The starting design was an antibody Fv directed at NADH dehydrogenase [ubiquinone] 1 alpha subcomplex subunit 2, an accessory subunit of mitochondrial complex I. All structures and binding outcomes here came from a model rather than from measurement.

Target: MAAAAASRGIGAKLGLREIRIHLCQRSPGSQGVRDFIEKRYVELKKANPDLPILIRECSDVQPKLWARYAFGQEKNVPLNNFSADQVTRALENVLKPEASTED

Starting design: VH: EVQLVESGGGVVQPGRSLRLSCAASGFTFSRYSMHWVRQAPGKGPEWVAVIGYDGSEKHSADSVKGRFTISRDNSFNTLYLQMNSLGPEDTAVYYCARDGGPSTDEGGYYDEYFWGQGTLVTVSS VL: QSVLTQPPSVSGAPGQRVTISCTGSSSNIGAGFIVHWYQQLPGRAPKLLIFDDSERASGVPDRFSGSKSGTSASLAITGLQTEDEAYYYCQSFDFSTDGLVFGGGTKVTVL

The predicted pose of the binder on its target:
Amino acid sequence: MAAAAASRGIGAKLGLREIRIHLCQRSPGSQGVRDFIEKRYVELKKANPDLPILIRECSDVQPKLWARYAFGQEKNVPLNNFSADQVTRALENVLKPEASTED
Amino acid sequence: EVQLVESGGGVVQPGRSLRLSCAASGFTFSRYSMHWVRQAPGKGPEWVAVIGYDGSEKHSADSVKGRFTISRDNSFNTLYLQMNSLGPEDTAVYYCARDGGPSTDEGGYYDEYFWGQGTLVTVSS
Amino acid sequence: QSVLTQPPSVSGAPGQRVTISCTGSSSNIGAGFIVHWYQQLPGRAPKLLIFDDSERASGVPDRFSGSKSGTSASLAITGLQTEDEAYYYCQSFDFSTDGLVFGGGTKVTVL
């Protein structure tokens, strides 16, 4: 299912395959991520219905956003001490097509 | 134990072709993307090409596009690099490398990148 | 002219700390793409040392550490030992070329 959707031909751009959001259930540094999940996640998921988005709560982890692309390539965005608005913008940034290198 | 063994290197004249092979063992070859990476004498590594786990996606560096073709045969656990129109700038040790990223969407893991020992290609008259 | 810029050499006495910088751009490290580090001993293939910016590969001592910030990454070696004398390469991904990019390498010399 997801493998078929992710196996597109290689073109000029690396396609986004999955997002993972790591957070701590209790730490203050993950509060913005928890707030984002409560208030904004559903709308973001509705806007991106075919993209897997995984939420992983663990004890004592630094909150991070991970984006996985073709060939196992990944990038990460630290979310420690982000507000829910900053988390939203970080996710929207990852969801945009990569910007042109021309001005 | 993971092993990647490259073969097919040698000395060739400019303009000729060469096909490299990489035999894989010690892991489930069909679950990993694979790369060719080359290293010219005295220089850092240069990425050459990548092929997805099932062979349906592939991409190569601009410096070799149109001349080199990456392919794989998952039934024989072998990665290939067909190199056409070779020039002196292609002289390097060629390594096959296993990608460390997830090969499936079912809870993939980051495994370590692993490099073979390399095979030397020398292009000279 | 590697896409990622590393100093050609660094040196230190046994027991000292050395750092190796790896400077990229907004299309690779600056976009958040992960950085790997490799150690290459003379006559050998490169071997993974640090993956996912800061994680040590199997068997790598904790005196090796990696970090990433902005458009740059750094490898630190504390408690420098003679066996650390090698070439070190950083590696990331570049979305403008859709390919892996490497540094030109840094020779670490133990005095």

Numbering is sequential along each chain; HC and LC mark the antibody's heavy and light chains, and unprefixed residues are the target's. The Fv straddled the Phe71 loop and the strand after it. HC Ser33, HC Val50 and HC Glu57 surrounded Phe71, and HC Glu57 also paired with Arg17. LC Gly32 and LC Ile34 hydrogen-bonded, backbone to backbone, with Asn76 and Glu74, while LC CDR3 reached the helix carrying Lys13 and Leu14.

## Trial 1

HC Ile51Leu + HC Tyr53Phe was predicted to impair binding severely. In CDR2, HC Ile51 had only grazed Phe71, and HC Tyr53 had no lasting target contact. The variant could not be placed reliably, and those sparse contacts did not explain the loss.

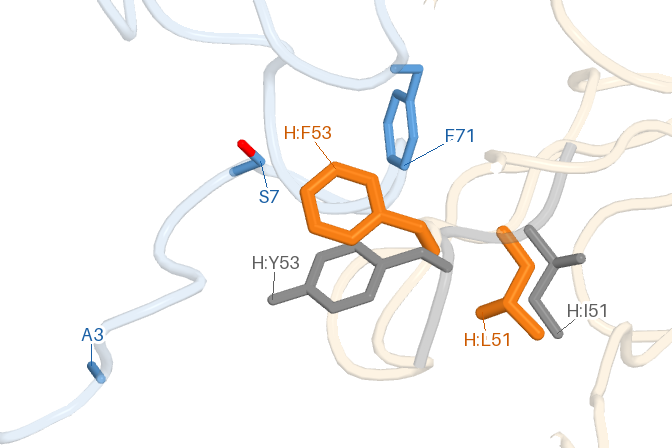
HC Ile51Leu + HC Tyr53Phe near Ala3, Ser7 and Phe71, with old side chains gray, new ones orange and target residues blue. These views use one predicted model apiece and draw its polar contacts as dashes; the discussion ignores those that don't recur across predictions.

## Trial 2

HC Gly52Val + LC Ser96Thr was computed to be highly unfavorable. HC Gly52 had brushed Phe71, while LC Ser96 made no consistent contact. Both substitutions added β-branching, which can restrict a loop, but with no dependable pose the cause stayed unclear.

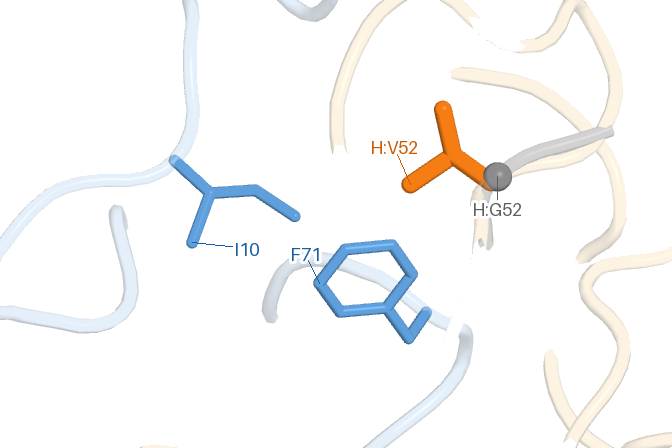
HC Gly52Val overlaid on the earlier pose, with Ile10 and Phe71.

## Trial 3

HC Val50Pro + HC Asp105Glu was predicted to weaken binding. HC Val50 had rested against Phe71, and HC Asp105 had skimmed Arg68. The new placement was uncertain; proline, lacking a backbone NH, may have disturbed the support under Phe71.

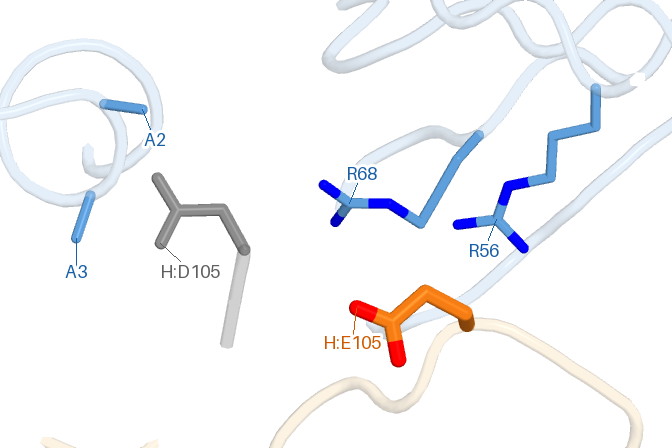
HC Asp105Glu overlaid on the earlier pose, with Arg56 and Arg68.

## Trial 4

LC Phe93Leu + LC Phe95Asp was computed to be unfavorable. These CDR3 rings had covered Leu14 and Gln73, and Glu98, respectively. No trustworthy pose emerged, but losing aromatic surface and putting an acid near Glu98 were both plausible costs.

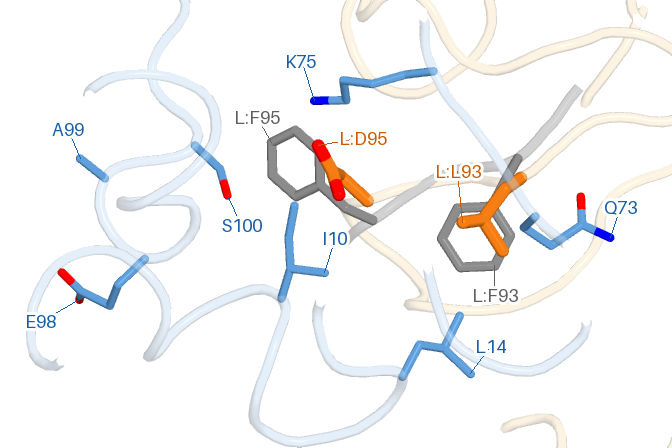
LC Phe93Leu + LC Phe95Asp with Leu14, Gln73 and Glu98.

## Trial 5

HC Ser33Ile + HC Tyr110Asp left predicted binding about the same. HC Ile33 kept the Phe71 contact, whereas HC Asp110 gave up tyrosine's Gly72 backbone hydrogen bond and Glu74 contact. The Fv shifted and the HC Ser103 backbone bonded to Arg20, perhaps compensating.

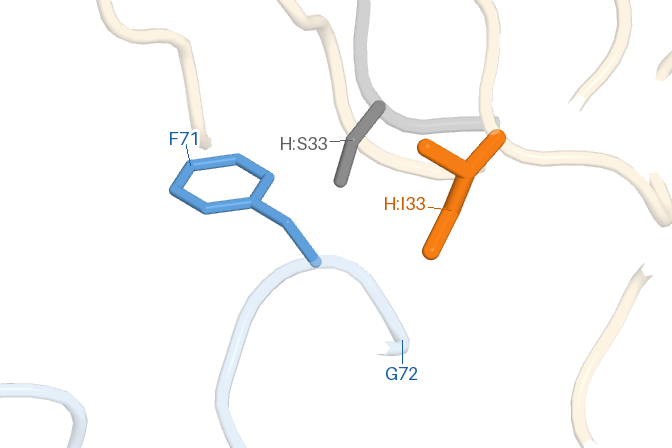
HC Ser33Ile beside Phe71 and Gly72.

## Trial 6

HC Asp99Tyr + LC Ile34Val was predicted to improve binding, and the variant became the parent sequence. The pose moved, and HC Tyr99 lost aspartate's hydrogen bond to Gln73 without finding a stable replacement. The smaller LC Val34 retained the Trp66 contact and Glu74 backbone pairing. These contacts did not account for the gain.

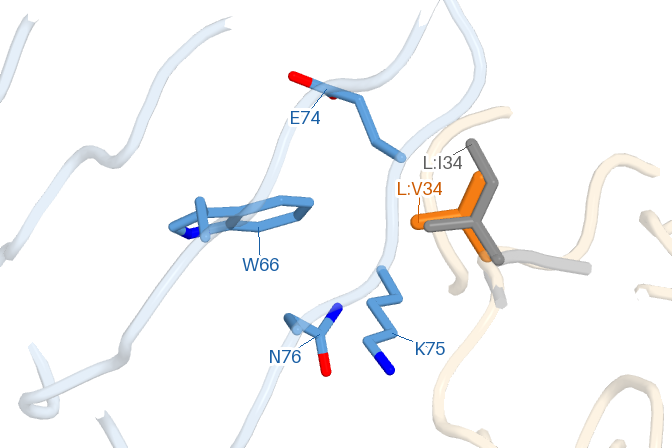
LC Ile34Val with Trp66, Glu74, Lys75 and Asn76.

## Trial 7

HC His35Thr + HC Gly101Asn was computed to be roughly neutral. HC Thr35 lost histidine's faint contacts with Phe71 and Gln73, while HC Asn101 hydrogen-bonded to the Gly72 backbone where glycine had held nothing. In the shifted pose HC Tyr99 also met Phe71, without net benefit.

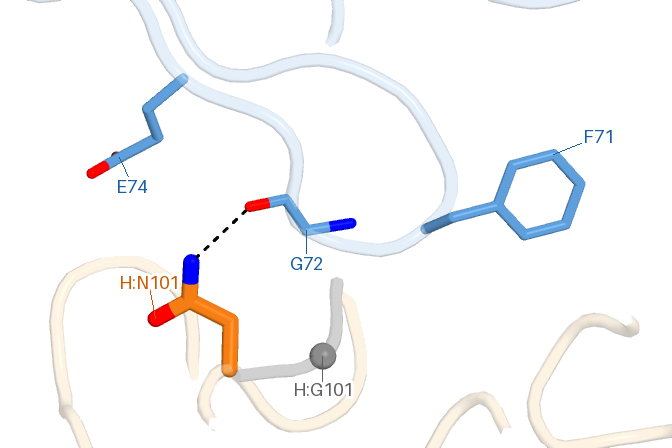
HC Gly101Asn with Phe71, Gly72 and Glu74.

## Trial 8

HC Lys58Val + HC Pro102Trp barely altered predicted binding. As the Fv moved, HC position 58 traded a glancing contact with Phe71 for one with Lys13. HC Trp102 lay against Arg68, which proline had only brushed. Aromatic rings often suit arginine, but the pair brought no advantage.

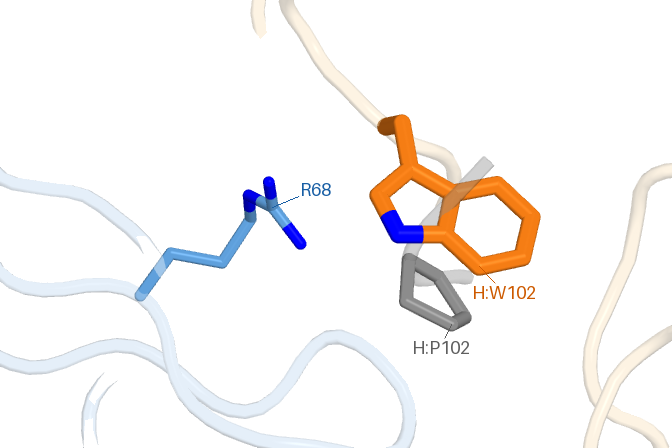
HC Pro102Trp and Arg68, with the earlier binder overlaid on the new pose.

## Trial 9

LC Val34Phe + LC Phe93His was predicted to weaken binding sharply. LC Val34 had sat against Trp66 and paired with the Glu74 backbone; LC Phe93 had covered Leu14 and Gln73. The variant had no reliable placement. A bulky ring may have crowded the backbone pairing, though the histidine could also have contributed.

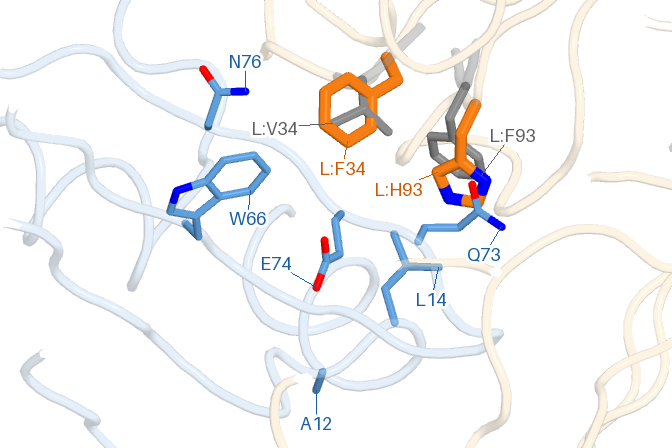
LC Val34Phe + LC Phe93His with Leu14, Trp66, Gln73 and Glu74.

## Trial 10

For HC Gly52Ile + LC Gly32Tyr, computed binding was essentially unchanged. HC Ile52 engaged Phe71 more fully than glycine, and LC Tyr32 added contact with Lys75, Val77 and Pro78 while preserving the Asn76 backbone bond. The shifted pose lost the HC Glu57 salt bridge to Arg17, possibly cancelling those gains. Tolerance of isoleucine here argued against β-branching at HC position 52 as the whole explanation for trial 2.

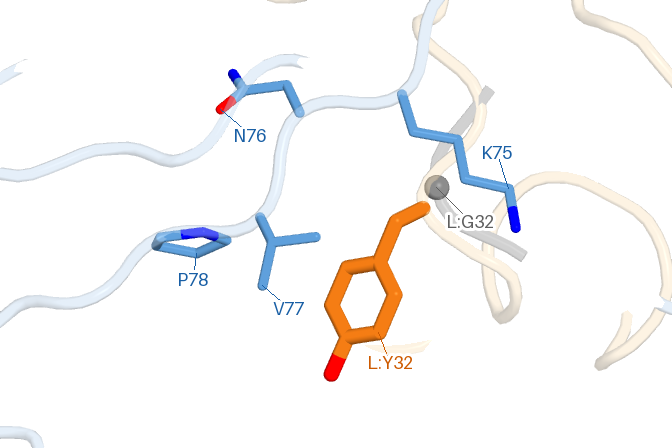
LC Gly32Tyr with Lys75, Asn76, Val77 and Pro78.

## Trial 11

HC Pro102Leu + LC Phe93Ser made little difference to predicted binding. HC Leu102 lost proline's slight Arg68 contact, and the repositioned LC Val34 left Trp66. LC Ser93 no longer reached Leu14 but hydrogen-bonded to Gln73, suggesting that a small polar group could substitute for the ring.

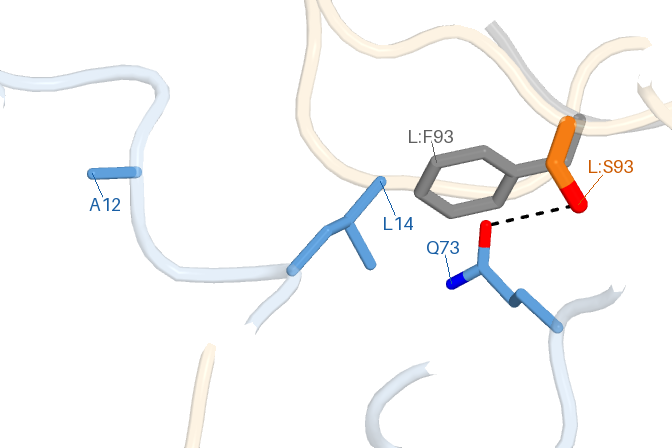
LC Phe93Ser with Ala12, Leu14 and Gln73.

## Trial 12

HC Val50Tyr + HC Gly100Val was computed to be strongly unfavorable. HC Val50 had supported Phe71, and HC Gly100 had just reached Gly72. Both substitutions added bulk beside this target loop, so crowding was plausible, although no credible pose was available to confirm it.

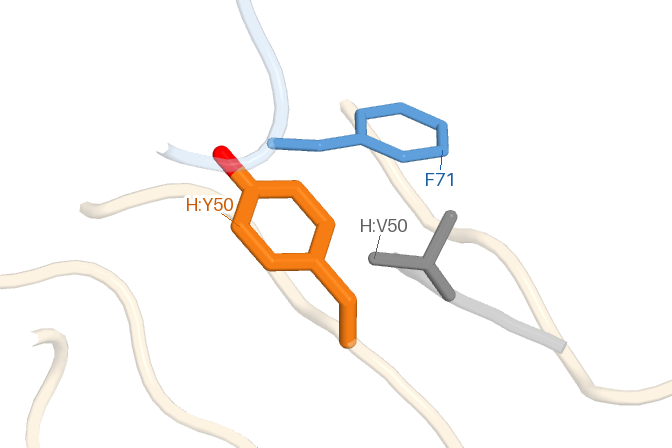
HC Val50Tyr next to Phe71.

## Trial 13

LC Phe93Val + LC Asp98Tyr was predicted to impair binding. LC Val93 kept Gln73 but lost Leu14, without serine's hydrogen bond. LC Tyr98 leaned on Lys13, where aspartate had skimmed Gly11 and Ala12. The shift brought HC His59 to Phe71 and HC Tyr99 to Gly72, but broke the HC Glu57 salt bridge to Arg17. The losses apparently outweighed the gains.

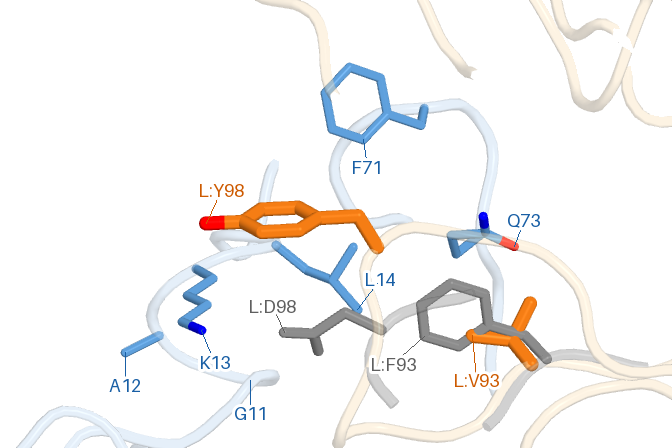
LC Phe93Val + LC Asp98Tyr with Lys13, Leu14 and Gln73.

## Trial 14

HC Gly101Arg + LC Ala31Glu was predicted to strengthen binding and became the new parent sequence. Where glycine had been unengaged, HC Arg101 lay along Arg68 and formed a salt bridge with Glu74. LC Glu31 turned a marginal Lys75 contact into a salt bridge, and HC Tyr99 settled onto Gln73. Complementing these neighboring strand charges probably outweighed repulsion of HC Arg101 by Arg20 and Arg68, and of LC Glu31 by Glu98.

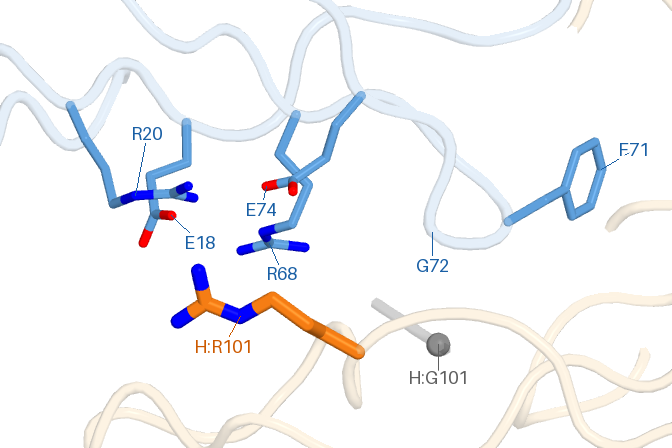
HC Gly101Arg with Arg20, Arg68 and Glu74.

## Trial 15

HC Ser33Asn + HC Glu57Pro was computed to be about neutral. Both new residues still touched Phe71, but proline could not keep the Arg17 salt bridge. That bridge therefore seemed dispensable in this setting.

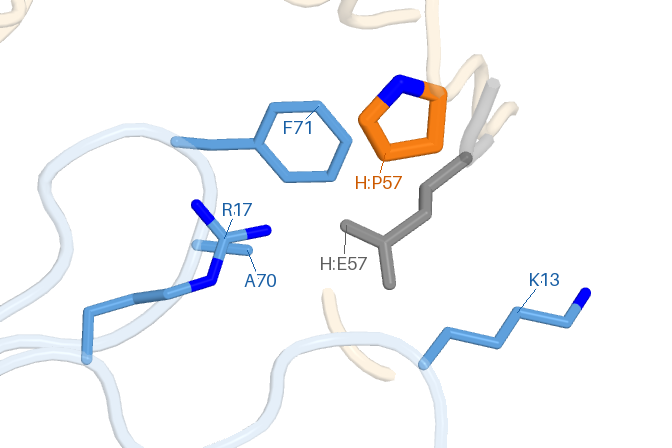
HC Glu57Pro with Arg17 and Phe71.

## Trial 16

With HC Ser33Val + LC Leu100Met, predicted binding held level. HC Val33 met Phe71 as serine had, and LC Met100 dropped leucine's faint Gln73 contact. HC Tyr99 exchanged packing against Gln73 for a Gly72 backbone hydrogen bond, apparently an even trade.

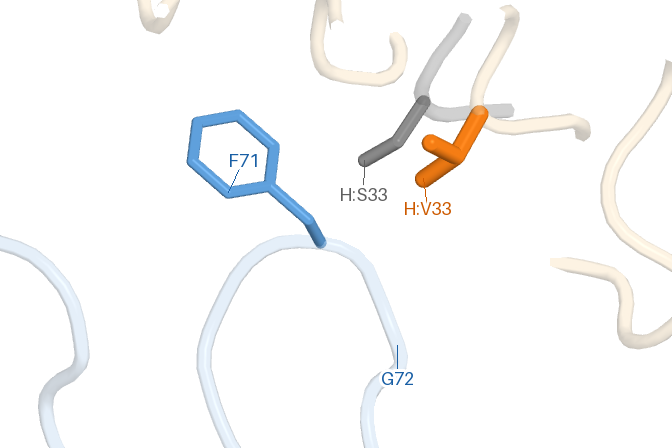
HC Ser33Val with Phe71 and Gly72.

## Trial 17

HC Tyr99Leu + LC Phe93Trp had no clear effect on computed binding. HC Leu99 lost tyrosine's packing on Gly72 and Gln73 but bonded to Gln73 through its backbone. The larger LC Trp93 added Phe71 to its Leu14 and Gln73 contacts. The shifted pose paired the HC Arg101 and Gly72 backbones and brought LC Phe33 to Leu14, but put HC Asp105 near the like-charged Glu18.

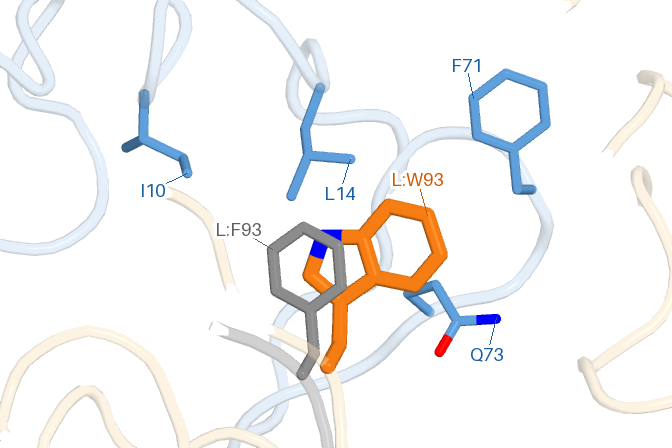
LC Phe93Trp with Leu14, Phe71 and Gln73.

## Trial 18

HC Ser103Asp + LC Asp98Glu was computed to be favorable and was carried forward. HC Ser103 had only grazed Arg68; aspartate formed a salt bridge and a backbone hydrogen bond with Arg17, and also bonded to the Phe71 backbone. The longer LC Glu98 lay against Lys13, where aspartate had brushed Ile10. Both acids met basic residues, a likely reason for the gain, though neither was tested alone.

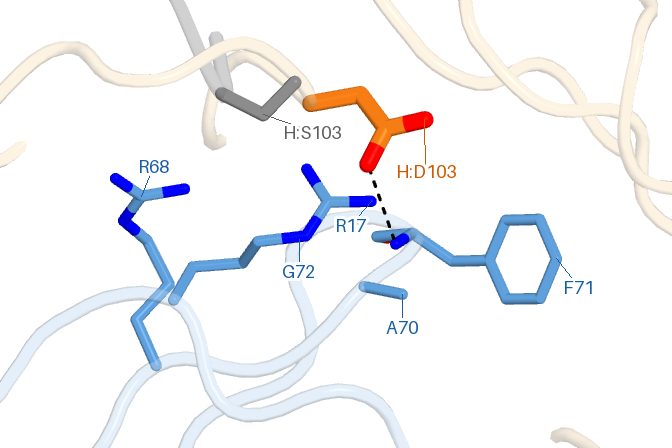
HC Ser103Asp with Arg17, Arg68 and Phe71.

## The final design

The best design combined HC Asp99Tyr + HC Gly101Arg + HC Ser103Asp + LC Ala31Glu + LC Ile34Val + LC Asp98Glu. It was predicted to improve binding greatly over the start, with moderate confidence in the modelled interface.

Final sequence: VH: EVQLVESGGGVVQPGRSLRLSCAASGFTFSRYSMHWVRQAPGKGPEWVAVIGYDGSEKHSADSVKGRFTISRDNSFNTLYLQMNSLGPEDTAVYYCARYGRPDTDEGGYYDEYFWGQGTLVTVSS VL: QSVLTQPPSVSGAPGQRVTISCTGSSSNIGEGFVVHWYQQLPGRAPKLLIFDDSERASGVPDRFSGSKSGTSASLAITGLQTEDEAYYYCQSFDFSTEGLVFGGGTKVTVL

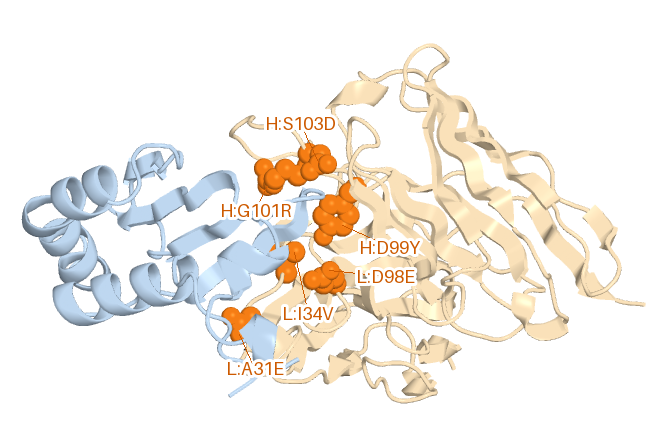
The final complex, with the target pale blue, the binder pale orange and substituted side chains as orange spheres.

The predictions favored a compact hydrophobic core bordered by complementary charges. Phe71 rested on HC Val50, HC Glu57 and HC Ser33, the last a position that also tolerated isoleucine, asparagine and valine. HC Tyr99 covered Gly72 and Gln73. LC Gly32 and LC Val34 paired with the target strand's backbone, while LC Phe33, LC Phe93 and LC Phe95 gave aromatic cover around Ile10 and Leu14.

Around that core, the models favored arginine at HC 101 for Glu74, and acids at HC 103 for Arg17, LC 31 for Lys75 and LC 98 for Lys13; HC Asp105 also paired with Arg68. They argued against proline or tyrosine at HC 50, added bulk at HC 100, a ring at LC 34, aspartate at LC 95, and leucine, valine or histidine at LC 93. The HC Ile51Leu + HC Tyr53Phe and HC Gly52Val + LC Ser96Thr pairs were also strongly disfavored. Because every substitution came with a partner, these preferences remained inferences about individual positions.